Refining a minibinder against ribosomal protein S1

The target was ribosomal protein S1 from Clostridia.

Target sequence: MTEAWQDIYASRQSNKILTGTLSAIESQEDKNFAVIFYDGVKVIIPFEEMGIENINKTIVRSMIGAEIDFVVRGIDTEKEIAIASRKFAMNLRKKYELPKHEEGDVILARIVAIGKNHAIAEVYGIETKVPKEEIGYGYIDRINDLLQVGDRVPAKITKLDIENSVVEISIKQTKPNPFEQVDTKYKKGGEYLGTVTGSQPYGYFVNLEPGIDVLCPNPYWKTKIEKGDKVTVRITRIDHKKQRITGVLKRLVRKAQ

Starting minibinder: MTRLERVMKMVEDMNEKEILDVLLEIVKEEAKKRGKSDEEIAKLQIATYQFASGADPENVNKGKFEKPDKEDLKFALKTFILPME

Backbone model:
């Protein structure tokens, strides 16, 4: 018996929580399944056992690549497949692991989906939204510039209500705010090399370092400025209270490759 | 006296609404000189207002723009006039 099958049988017998990568979606006879290949063993999870309200293929497709927990509920020895429940595993995490924590704890959160304005993370059997502004400091163009589905990231528990199964987290609060040292590196009137990270109707964001961005108005250059371009900016204002820097684009150094 | 110095002196005693009107009129005049349509001008004025708010990264990440104060509007004037090289 392989180590994978030993884990599968242990999960079936003792509710041992296993973790694997959501790798595929399969449909058969009007039923949909999430698929994990657990060390070569095919594990299927019926959509109704994913622990997601109003589940559909689009939601599960967005989760492909996520590390998810499951408990084996059945084994088809002829087909050599395991049938599992994520919902059951989530309930075990909520019952036995979540109560060991309190607000302010730093824990590892699993990124299970990424949207336009938030990520979805799983923390001890609870899916929670992490808003874009709580993912990192500075301007964030796309969340996928900072996170990927399947990441495990440190996060701080900012709200915890065990009775109602509510958890809120912040990823950025686990990191020092780079703006605290901005005056040691940058000054009004200085000209600095940066990378264009946002092209917006109201201006361009130019990244000088992680979490430090300069908002610049449209310089009306003949050459179009695009995300990834290397430019120089002259800083015109550093506002410590609002943690914002404004400047002007001075030179296009290099187009994005 | 430079154009910037004249504009900054003109708005010294204005309130926020008055300074915003000056800023948006400057944007409109420059856009008309460049042959922009009325629709393009309106978009530029909206973008100028958003720029004047300072577009704080945290607020922008939330999809929000705060109302600019007098200092923000004065900095926007300087930013749009000074680099007319």
């Amino acid at each position: 018996m392989t180590e994978a099958w030993q884990d599968i049988y242990a999960s079936r017998q003792s509710n041992k929580i296993l973790t694997g990568t959501l790798s595929a979606i399969e449909s058969q006879e009007d039923k949909n399944f999430a698929v994990i290949f657990y060390d070569g063993v095919k594990v299927i999870i019926p959509f109704e056992e994913m622990g997601i309200e109003n589940i559909n293929k689009t939601i599960v497709r967005s989760m492909i690549g996520a590390e998810i927990d499951f408990v084996v509920r059945g084994i088809d020895t002829e087909k050599e497949i395991a049938i599992a429940s994520r919902k059951f595993a989530m309930n075990l995490r909520k019952k036995y692991e979540l109560p060991k924590h309190e607000e302010g704890d730093v824990i590892l959160a699993r990124i299970v989906a990424i949207g336009k304005n938030h990520a979805i993370a799983e923390v001890y059997g609870i899916e929670t939204k992490v808003p874009k502004e709580e993912i990192g400091y500075g301007y964030i163009d796309r969340i996928n510039d900072l996170l990927q589905v399947g990441d495990r990231v440190p996060a701080k528990i900012t709200k915890l209500d065990i009775e109602n199964s509510v958890v809120e987290i912040s990823i950025k609060q686990t990191k020092p705010n780079p703006f605290e040292q901005v005056d040691t590196k940058y000054k009004k009137g200085g000209e600095y090399l940066g990378t264009v990270t946002g092209s917006q109707p109201y201006g361009y964001f130019v990244n000088l370092e992680p979490g430090i961005d300069v908002l610049c108005p449209n310089p009306y250059w003949k050459t179009k400025i695009e995300k990834g371009d290397k430019v120089t900016v002259r800083i015109t204002r550093i506002d410590h209270k609002k943690q914002r820097i404004t400047g002007v684009l001075k030179r296009l150094v290099r187009k994005a490759q | 006296m430079t154009r910037l110095e004249r504009v900054m002196k003109m708005v010294e005693d204005m309130n926020e609404k008055e300074i915003l009107d000056v800023l948006l009129e400057i944007v409109k005049e420059e856009a008309k000189k460049r042959g922009k349509s009325d629709e393009e001008i309106a978009k530029l004025q909206i973008a100028t207002y958003q720029f004047a708010s300072g577009a704080d990264p945290e607020n922008v990440n939330k999809g929000k723009f705060e109302k600019p104060d007098k200092e923000d509007l004065k900095f926007a004037l300087k930013t749009f006039i000074l680099p007319m090289e």

No experiment stands behind the structures or binding outcomes described here; all are computed predictions.

The first step, E58K+F75W, ranked below the starting design for predicted binding. In the binder's fourth helix, Glu58 had formed a salt bridge with target Lys172, whereas the positive Lys58 found no steady partner. In the fifth helix, Trp75 kept the phenylalanine's contact with target Arg237 and added hydrogen bonds to target Thr236 and Thr246. The lost salt bridge may have outweighed these gains, but other contacts also shifted, and neither substitution was tested alone. The starting design remained the current lead.

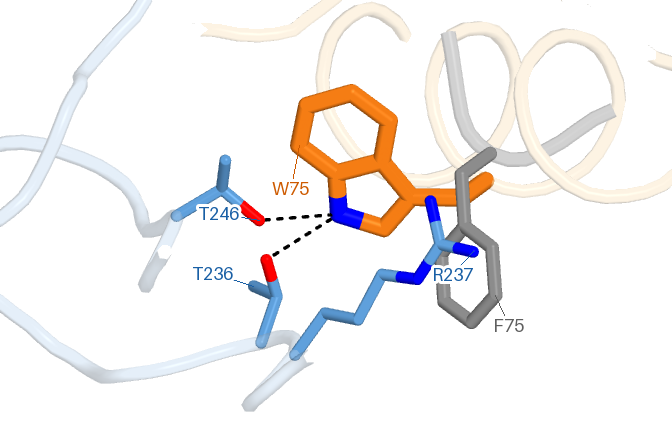
The F75W substitution, with the old side chain in gray, the new one in orange, and target Thr236, Arg237 and Thr246 in blue. In every panel, a dashed line is a polar contact in that particular model; the text follows the consensus of the predictions, so the two can differ.

The next variant, R34M+F65I, was predicted to bind worse than the current lead. Arg34, in the binder's second helix, had grazed target Tyr220, and binder loop residue Phe65 had rested against target Tyr202. Isoleucine may have been a poor replacement for an aromatic ring beside that tyrosine, but the variant could not be placed reliably on the target, so its contacts offered no explanation.

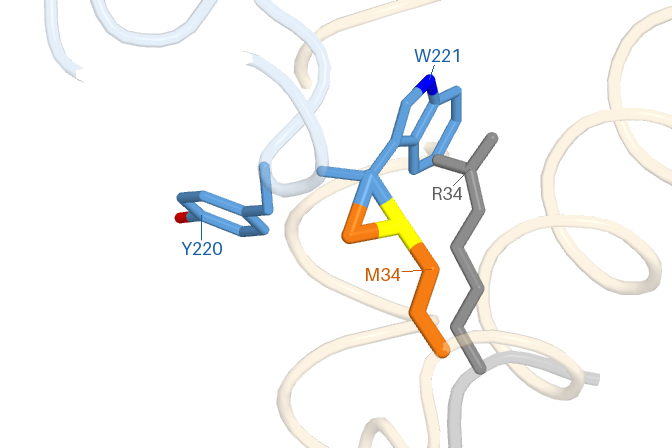
The R34M substitution, shown with target Tyr220 and Trp221.

Introducing A55N+E71Y sharply decreased the predicted affinity. Binder Ala55, in the loop after the third helix, had lain against target Tyr202, while Glu71 in the fifth helix had only brushed target Arg237. No dependable complex emerged for the variant. Crowding at position 55 and the loss of a negative charge near the arginine were both plausible causes.

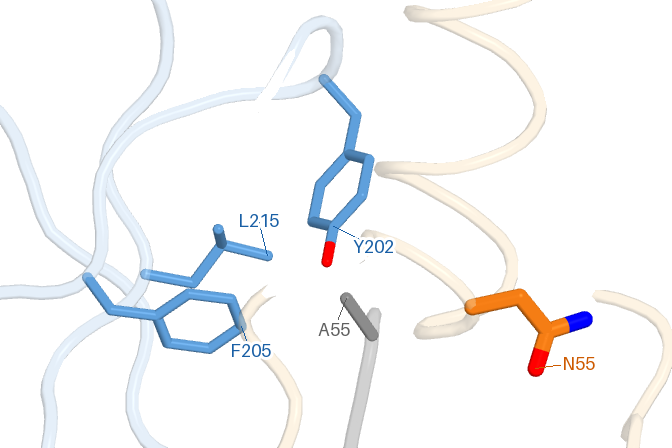
The A55N substitution, with the variant laid onto the earlier design's pose, beside target Tyr202, Phe205 and Leu215.

For A55V alone, the computed comparison with the current lead came out negative for binding. Valine is nonpolar like alanine, but it branches close to the backbone and needs more room. Its position on the target remained uncertain, yet the result suggested that the binder's loop approached target Tyr202 too closely to accept the extra bulk.

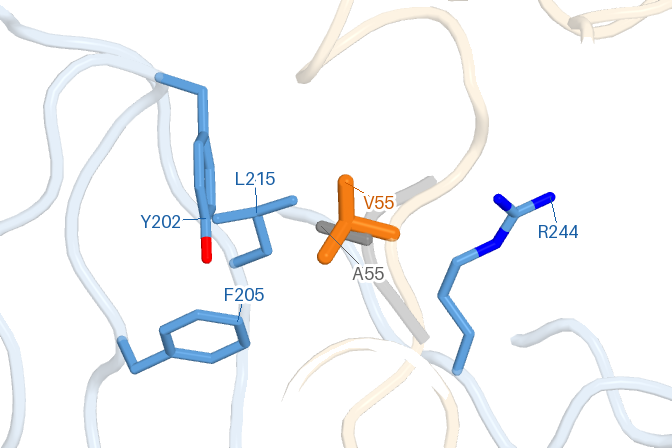
The A55V substitution, shown with target Tyr202, Phe205, Leu215 and Arg244.

The following step, D72Y, gave a variant expected to bind far more weakly. From the binder's fifth helix, Asp72 had formed salt bridges with target Arg237, Lys242 and Arg244, despite the like charge of target Asp239 nearby. With tyrosine there, the binder had no well-defined placement. This single substitution implied that the largely basic patch favored a compact carboxylate over a bulky, neutral ring.

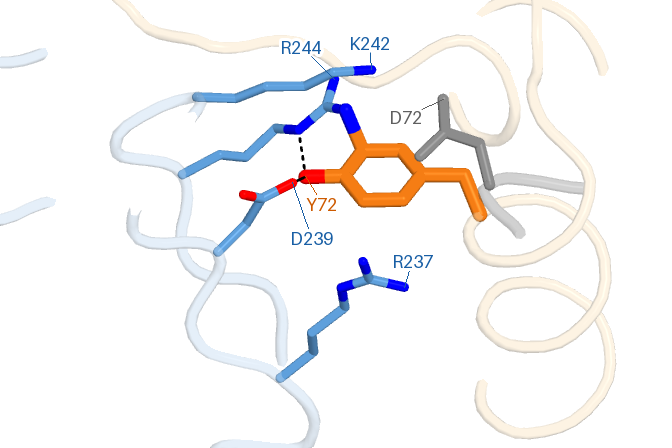
The D72Y substitution, shown with target Arg237, Asp239, Lys242 and Arg244.

Against the current lead, R34L+F80L was predicted to make a poorer binder. Binder Arg34 had only a glancing contact with target Tyr220, but Phe80 in the fifth helix had sat against target Pro217. Aromatic rings often pair well with proline, and leucine may not have reproduced that fit. The modelled complex was too uncertain to confirm this, and either substitution could have been responsible.

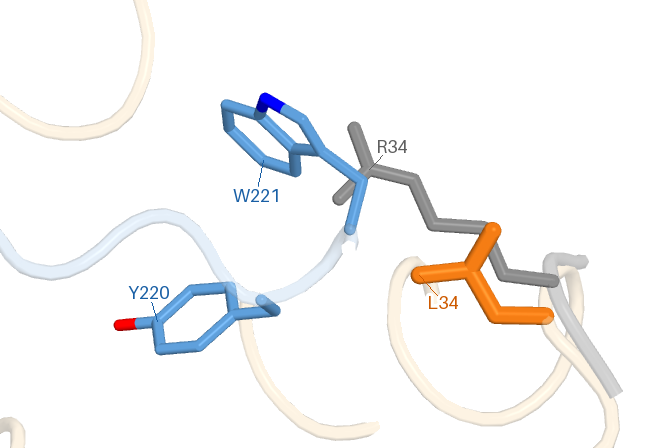
The R34L substitution, shown with target Tyr220 and Trp221.

Benchmarked against the current lead, V60H+D72A ranked far lower for predicted binding. Val60, in the binder's fourth helix, had nestled against target Tyr139 and Phe205, and histidine was both larger and more polar. Alanine at binder position 72 removed the carboxylate that served the basic patch. No trustworthy arrangement was found for the variant. Although His60 may have contributed, the result agreed with D72Y in suggesting that the charge mattered.

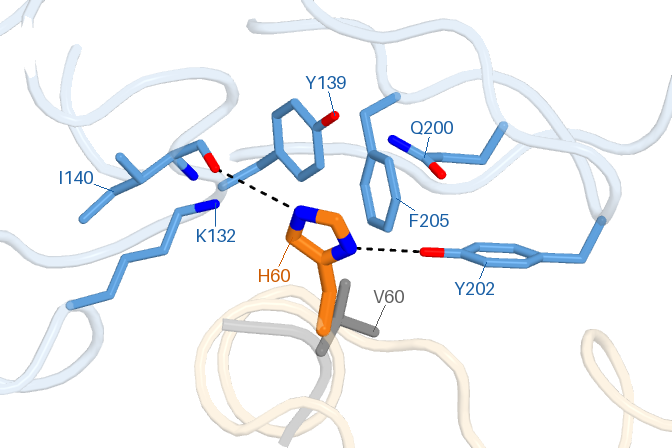
The V60H substitution, shown with target Lys132, Tyr139, Ile140, Gln200, Tyr202 and Phe205.

The F75N variant was predicted to bind the target far better. Like the phenylalanine before it, binder Asn75 lay against target Arg237, but it also formed hydrogen bonds to target Thr236 and Thr246. Nearby, binder Thr79 gained packing and a hydrogen bond with target Thr236, and binder Phe51 reached target Thr246.

A small amide apparently suited the threonine hydroxyls, to which a phenyl ring offers no conventional hydrogen bond. Trp75 had bonded to the same threonines in a variant that fared worse, so its bulk or the accompanying E58K may have cancelled the benefit. F75N was carried forward in the new lead.

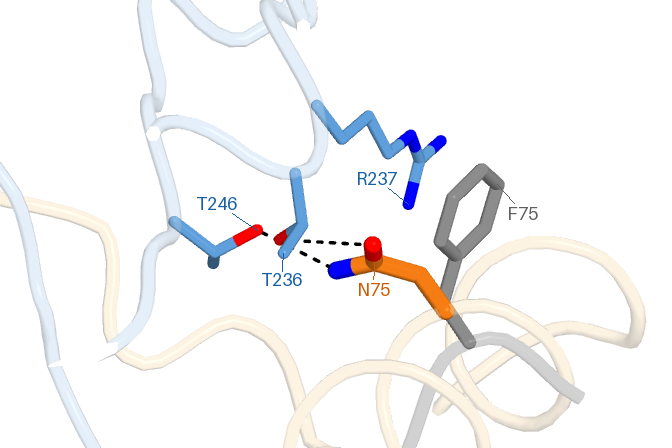
The F75N substitution, shown with target Thr236, Arg237 and Thr246.

Introducing A55I+N75F into this lead greatly decreased its computed affinity. The restored Phe75 still met target Arg237 but lacked the hydrogen bonds to the threonines, and binder Thr79 and Leu82 lost their packing against target Thr236 and Val248, respectively. Binder Ile55 kept the alanine's contact with target Tyr202, while binder Phe65 lost its own. The reversal supported the value of Asn75, although the larger residue at position 55 may have added to the cost.

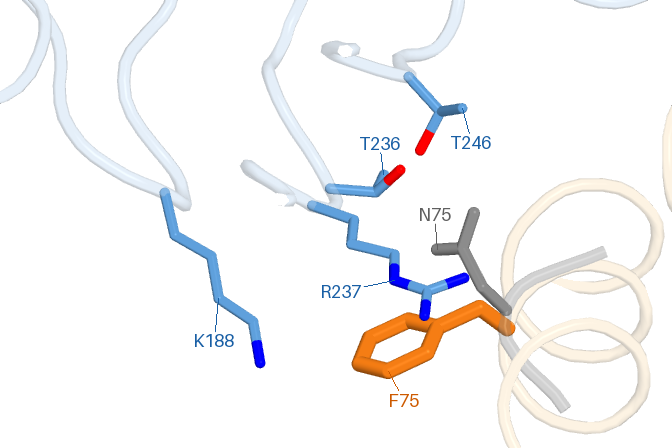
The N75F substitution, shown with target Lys188, Thr236, Arg237 and Thr246.

For Q50L+P83N, the computed outcome against the current lead was positive for binding. Leu50, in the binder's third helix, lay against target Tyr202 as glutamine had, but offered the ring a nonpolar surface. In the fifth helix, Pro83 had touched target Tyr220 and Val248. Asn83 instead met target Pro217 and Val248 and formed a hydrogen bond to the backbone of target Asn218.

Elsewhere, binder Ala55 gained a backbone hydrogen bond to target Tyr202, and binder Pro57 exchanged target Gly138 for Gln200. Binder Asp56 and Val60 drew away from target Arg244 and Tyr139, respectively. Better nonpolar packing or the new hydrogen bonds could have explained the gain, so neither substitution could be credited alone. Both joined F75N in the current lead.

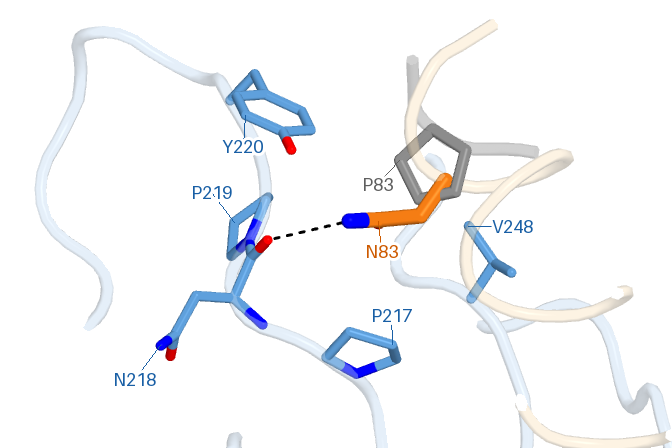
The P83N substitution, shown with target Pro217, Asn218, Pro219, Tyr220 and Val248.

All told, the M8L+N59Q variant was expected to bind about as well as the current lead. Position 8, in the binder's first helix, made no lasting contact with the target as either methionine or leucine. In the fourth helix, Asn59 had also lacked a partner, and the longer Gln59 only just reached target Arg244. These conservative substitutions apparently lay too far from the main contacts to matter, and they were not kept.

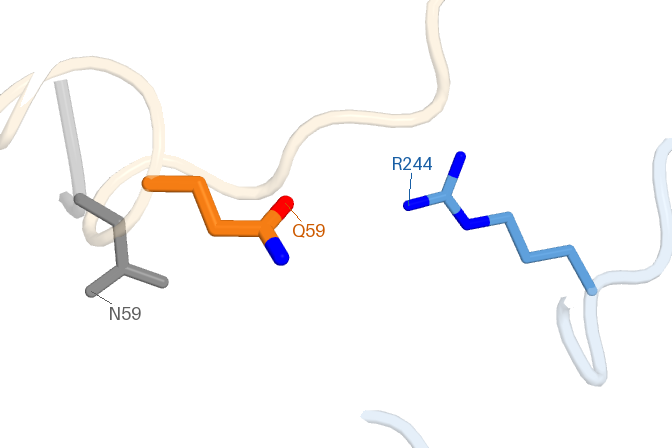
The N59Q substitution, shown with target Arg244.

Against the current lead, L82P+N83Q was predicted to leave a much poorer binder. Binder Gln83 preserved the hydrogen bond to the backbone of target Asn218 and the contact with Val248, but leaned on target Tyr220 in place of Pro217. Binder Pro82 gave up the leucine's light contacts with target Thr236 and Val248, while binder Thr79 gained one with the same valine. These modest changes hardly explained so large a loss. Proline lacks a backbone amide hydrogen and may have disturbed the end of the fifth helix, though its effect was not isolated.

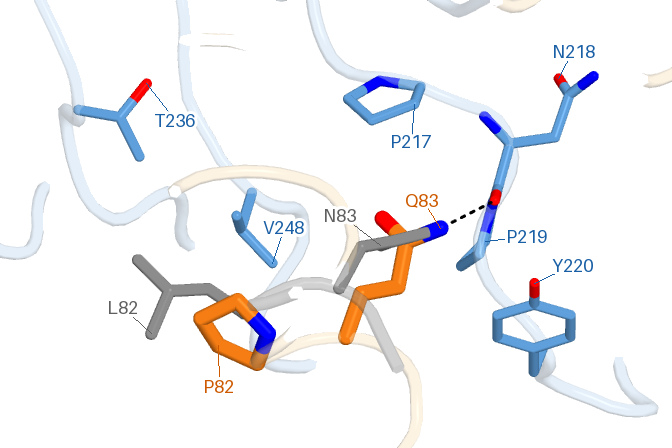
The L82P+N83Q substitutions, shown with target Pro217, Asn218, Pro219, Tyr220, Thr236 and Val248.

In the next step, P57E+N83F ranked far below the current lead for predicted binding. Glu57, in the binder's fourth helix, lost the proline's contact with target Gln200. Binder Phe83 kept target Pro217 and Val248 as neighbors and spread onto Pro219, Trp221 and Lys222, trading the hydrogen bond to Asn218 for one from its own backbone to Lys222. The binder also shifted: its Glu30, Arg34 and Met84 left target Tyr220, the latter two moving to Trp221, while its Leu44 moved onto the tyrosine. The ring's wider reach apparently did not make up for the interactions lost across the variant.

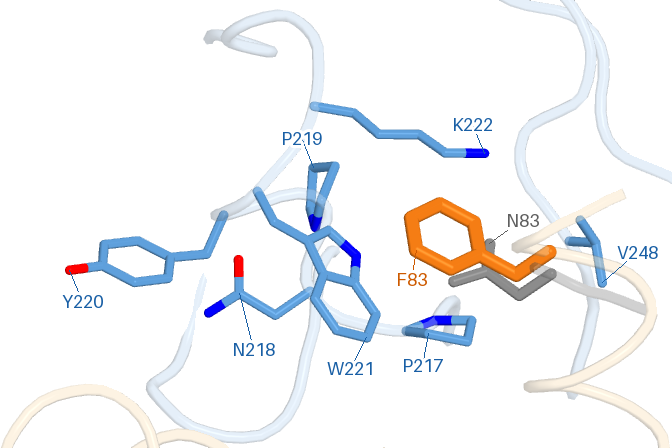
The N83F substitution, shown with target Pro217, Asn218, Pro219, Tyr220, Trp221, Lys222 and Val248.

The F51Y+M84P variant was predicted to bind far worse than the current lead. Phe51, in the binder's third helix, had fitted against target Leu215, Cys216, Pro217 and Thr246, and binder Met84 had rested on target Tyr220. The variant yielded no reliable complex. An added hydroxyl may have been hard to accommodate in the largely nonpolar site, or proline may have distorted the helix end while removing the methionine's contact.

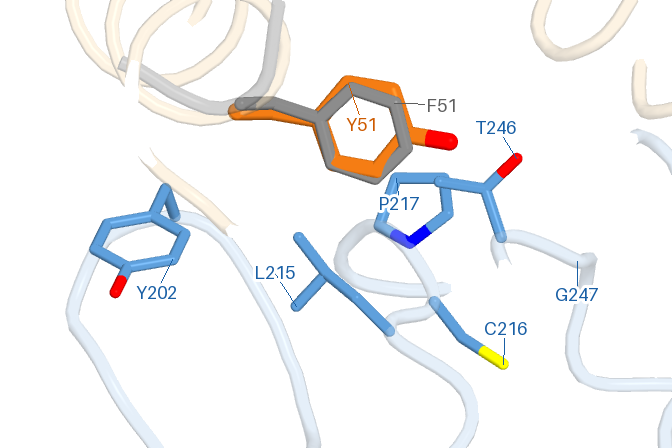
The F51Y substitution, shown with target Tyr202, Leu215, Cys216, Pro217, Thr246 and Gly247.

The best design overall carried Q50L+F75N+P83N. It ranked far above the starting design for predicted binding, and its interface was modelled with confidence.

Final minibinder: MTRLERVMKMVEDMNEKEILDVLLEIVKEEAKKRGKSDEEIAKLQIATYLFASGADPENVNKGKFEKPDKEDLKNALKTFILNME

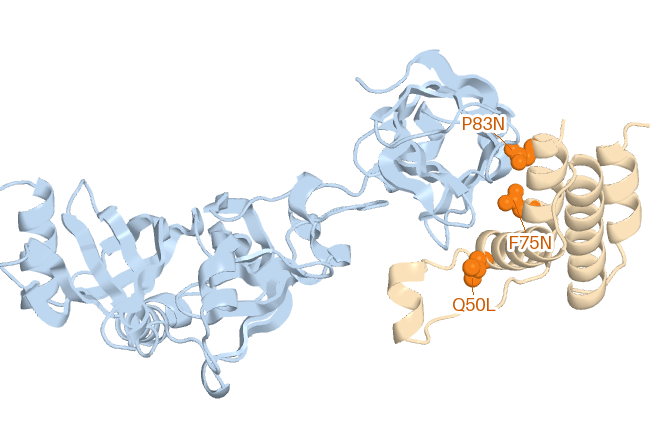
The whole final complex, with the target in pale blue, the binder in pale orange and the side chains changed by Q50L+F75N+P83N as orange spheres.

Taken together, the predictions favored compact polar side chains along the binder's fifth helix. The clearest evidence was for Asp72, whose carboxylate paired with target Arg237 and Lys242, and for Asn75, which formed hydrogen bonds to target Thr236 and Thr246 with support from binder Thr79. Binder Asn83, reaching the backbone of target Asn218, was favored jointly with the nonpolar Leu50 against target Tyr202. The best model also retained aromatic binder residues Phe51 and Phe80 around target Pro217, the small Ala55 beside target Tyr202, and the long side chains of Glu30, Arg34 and Met84 against target Tyr220.

The predictions argued against replacing binder Asp72, enlarging Ala55 or returning to phenylalanine at position 75. Less certainly, because the substitutions came in pairs, they also disfavored proline at binder position 82 or 84, tyrosine at 51, leucine at 80 and side chains larger than asparagine at 83.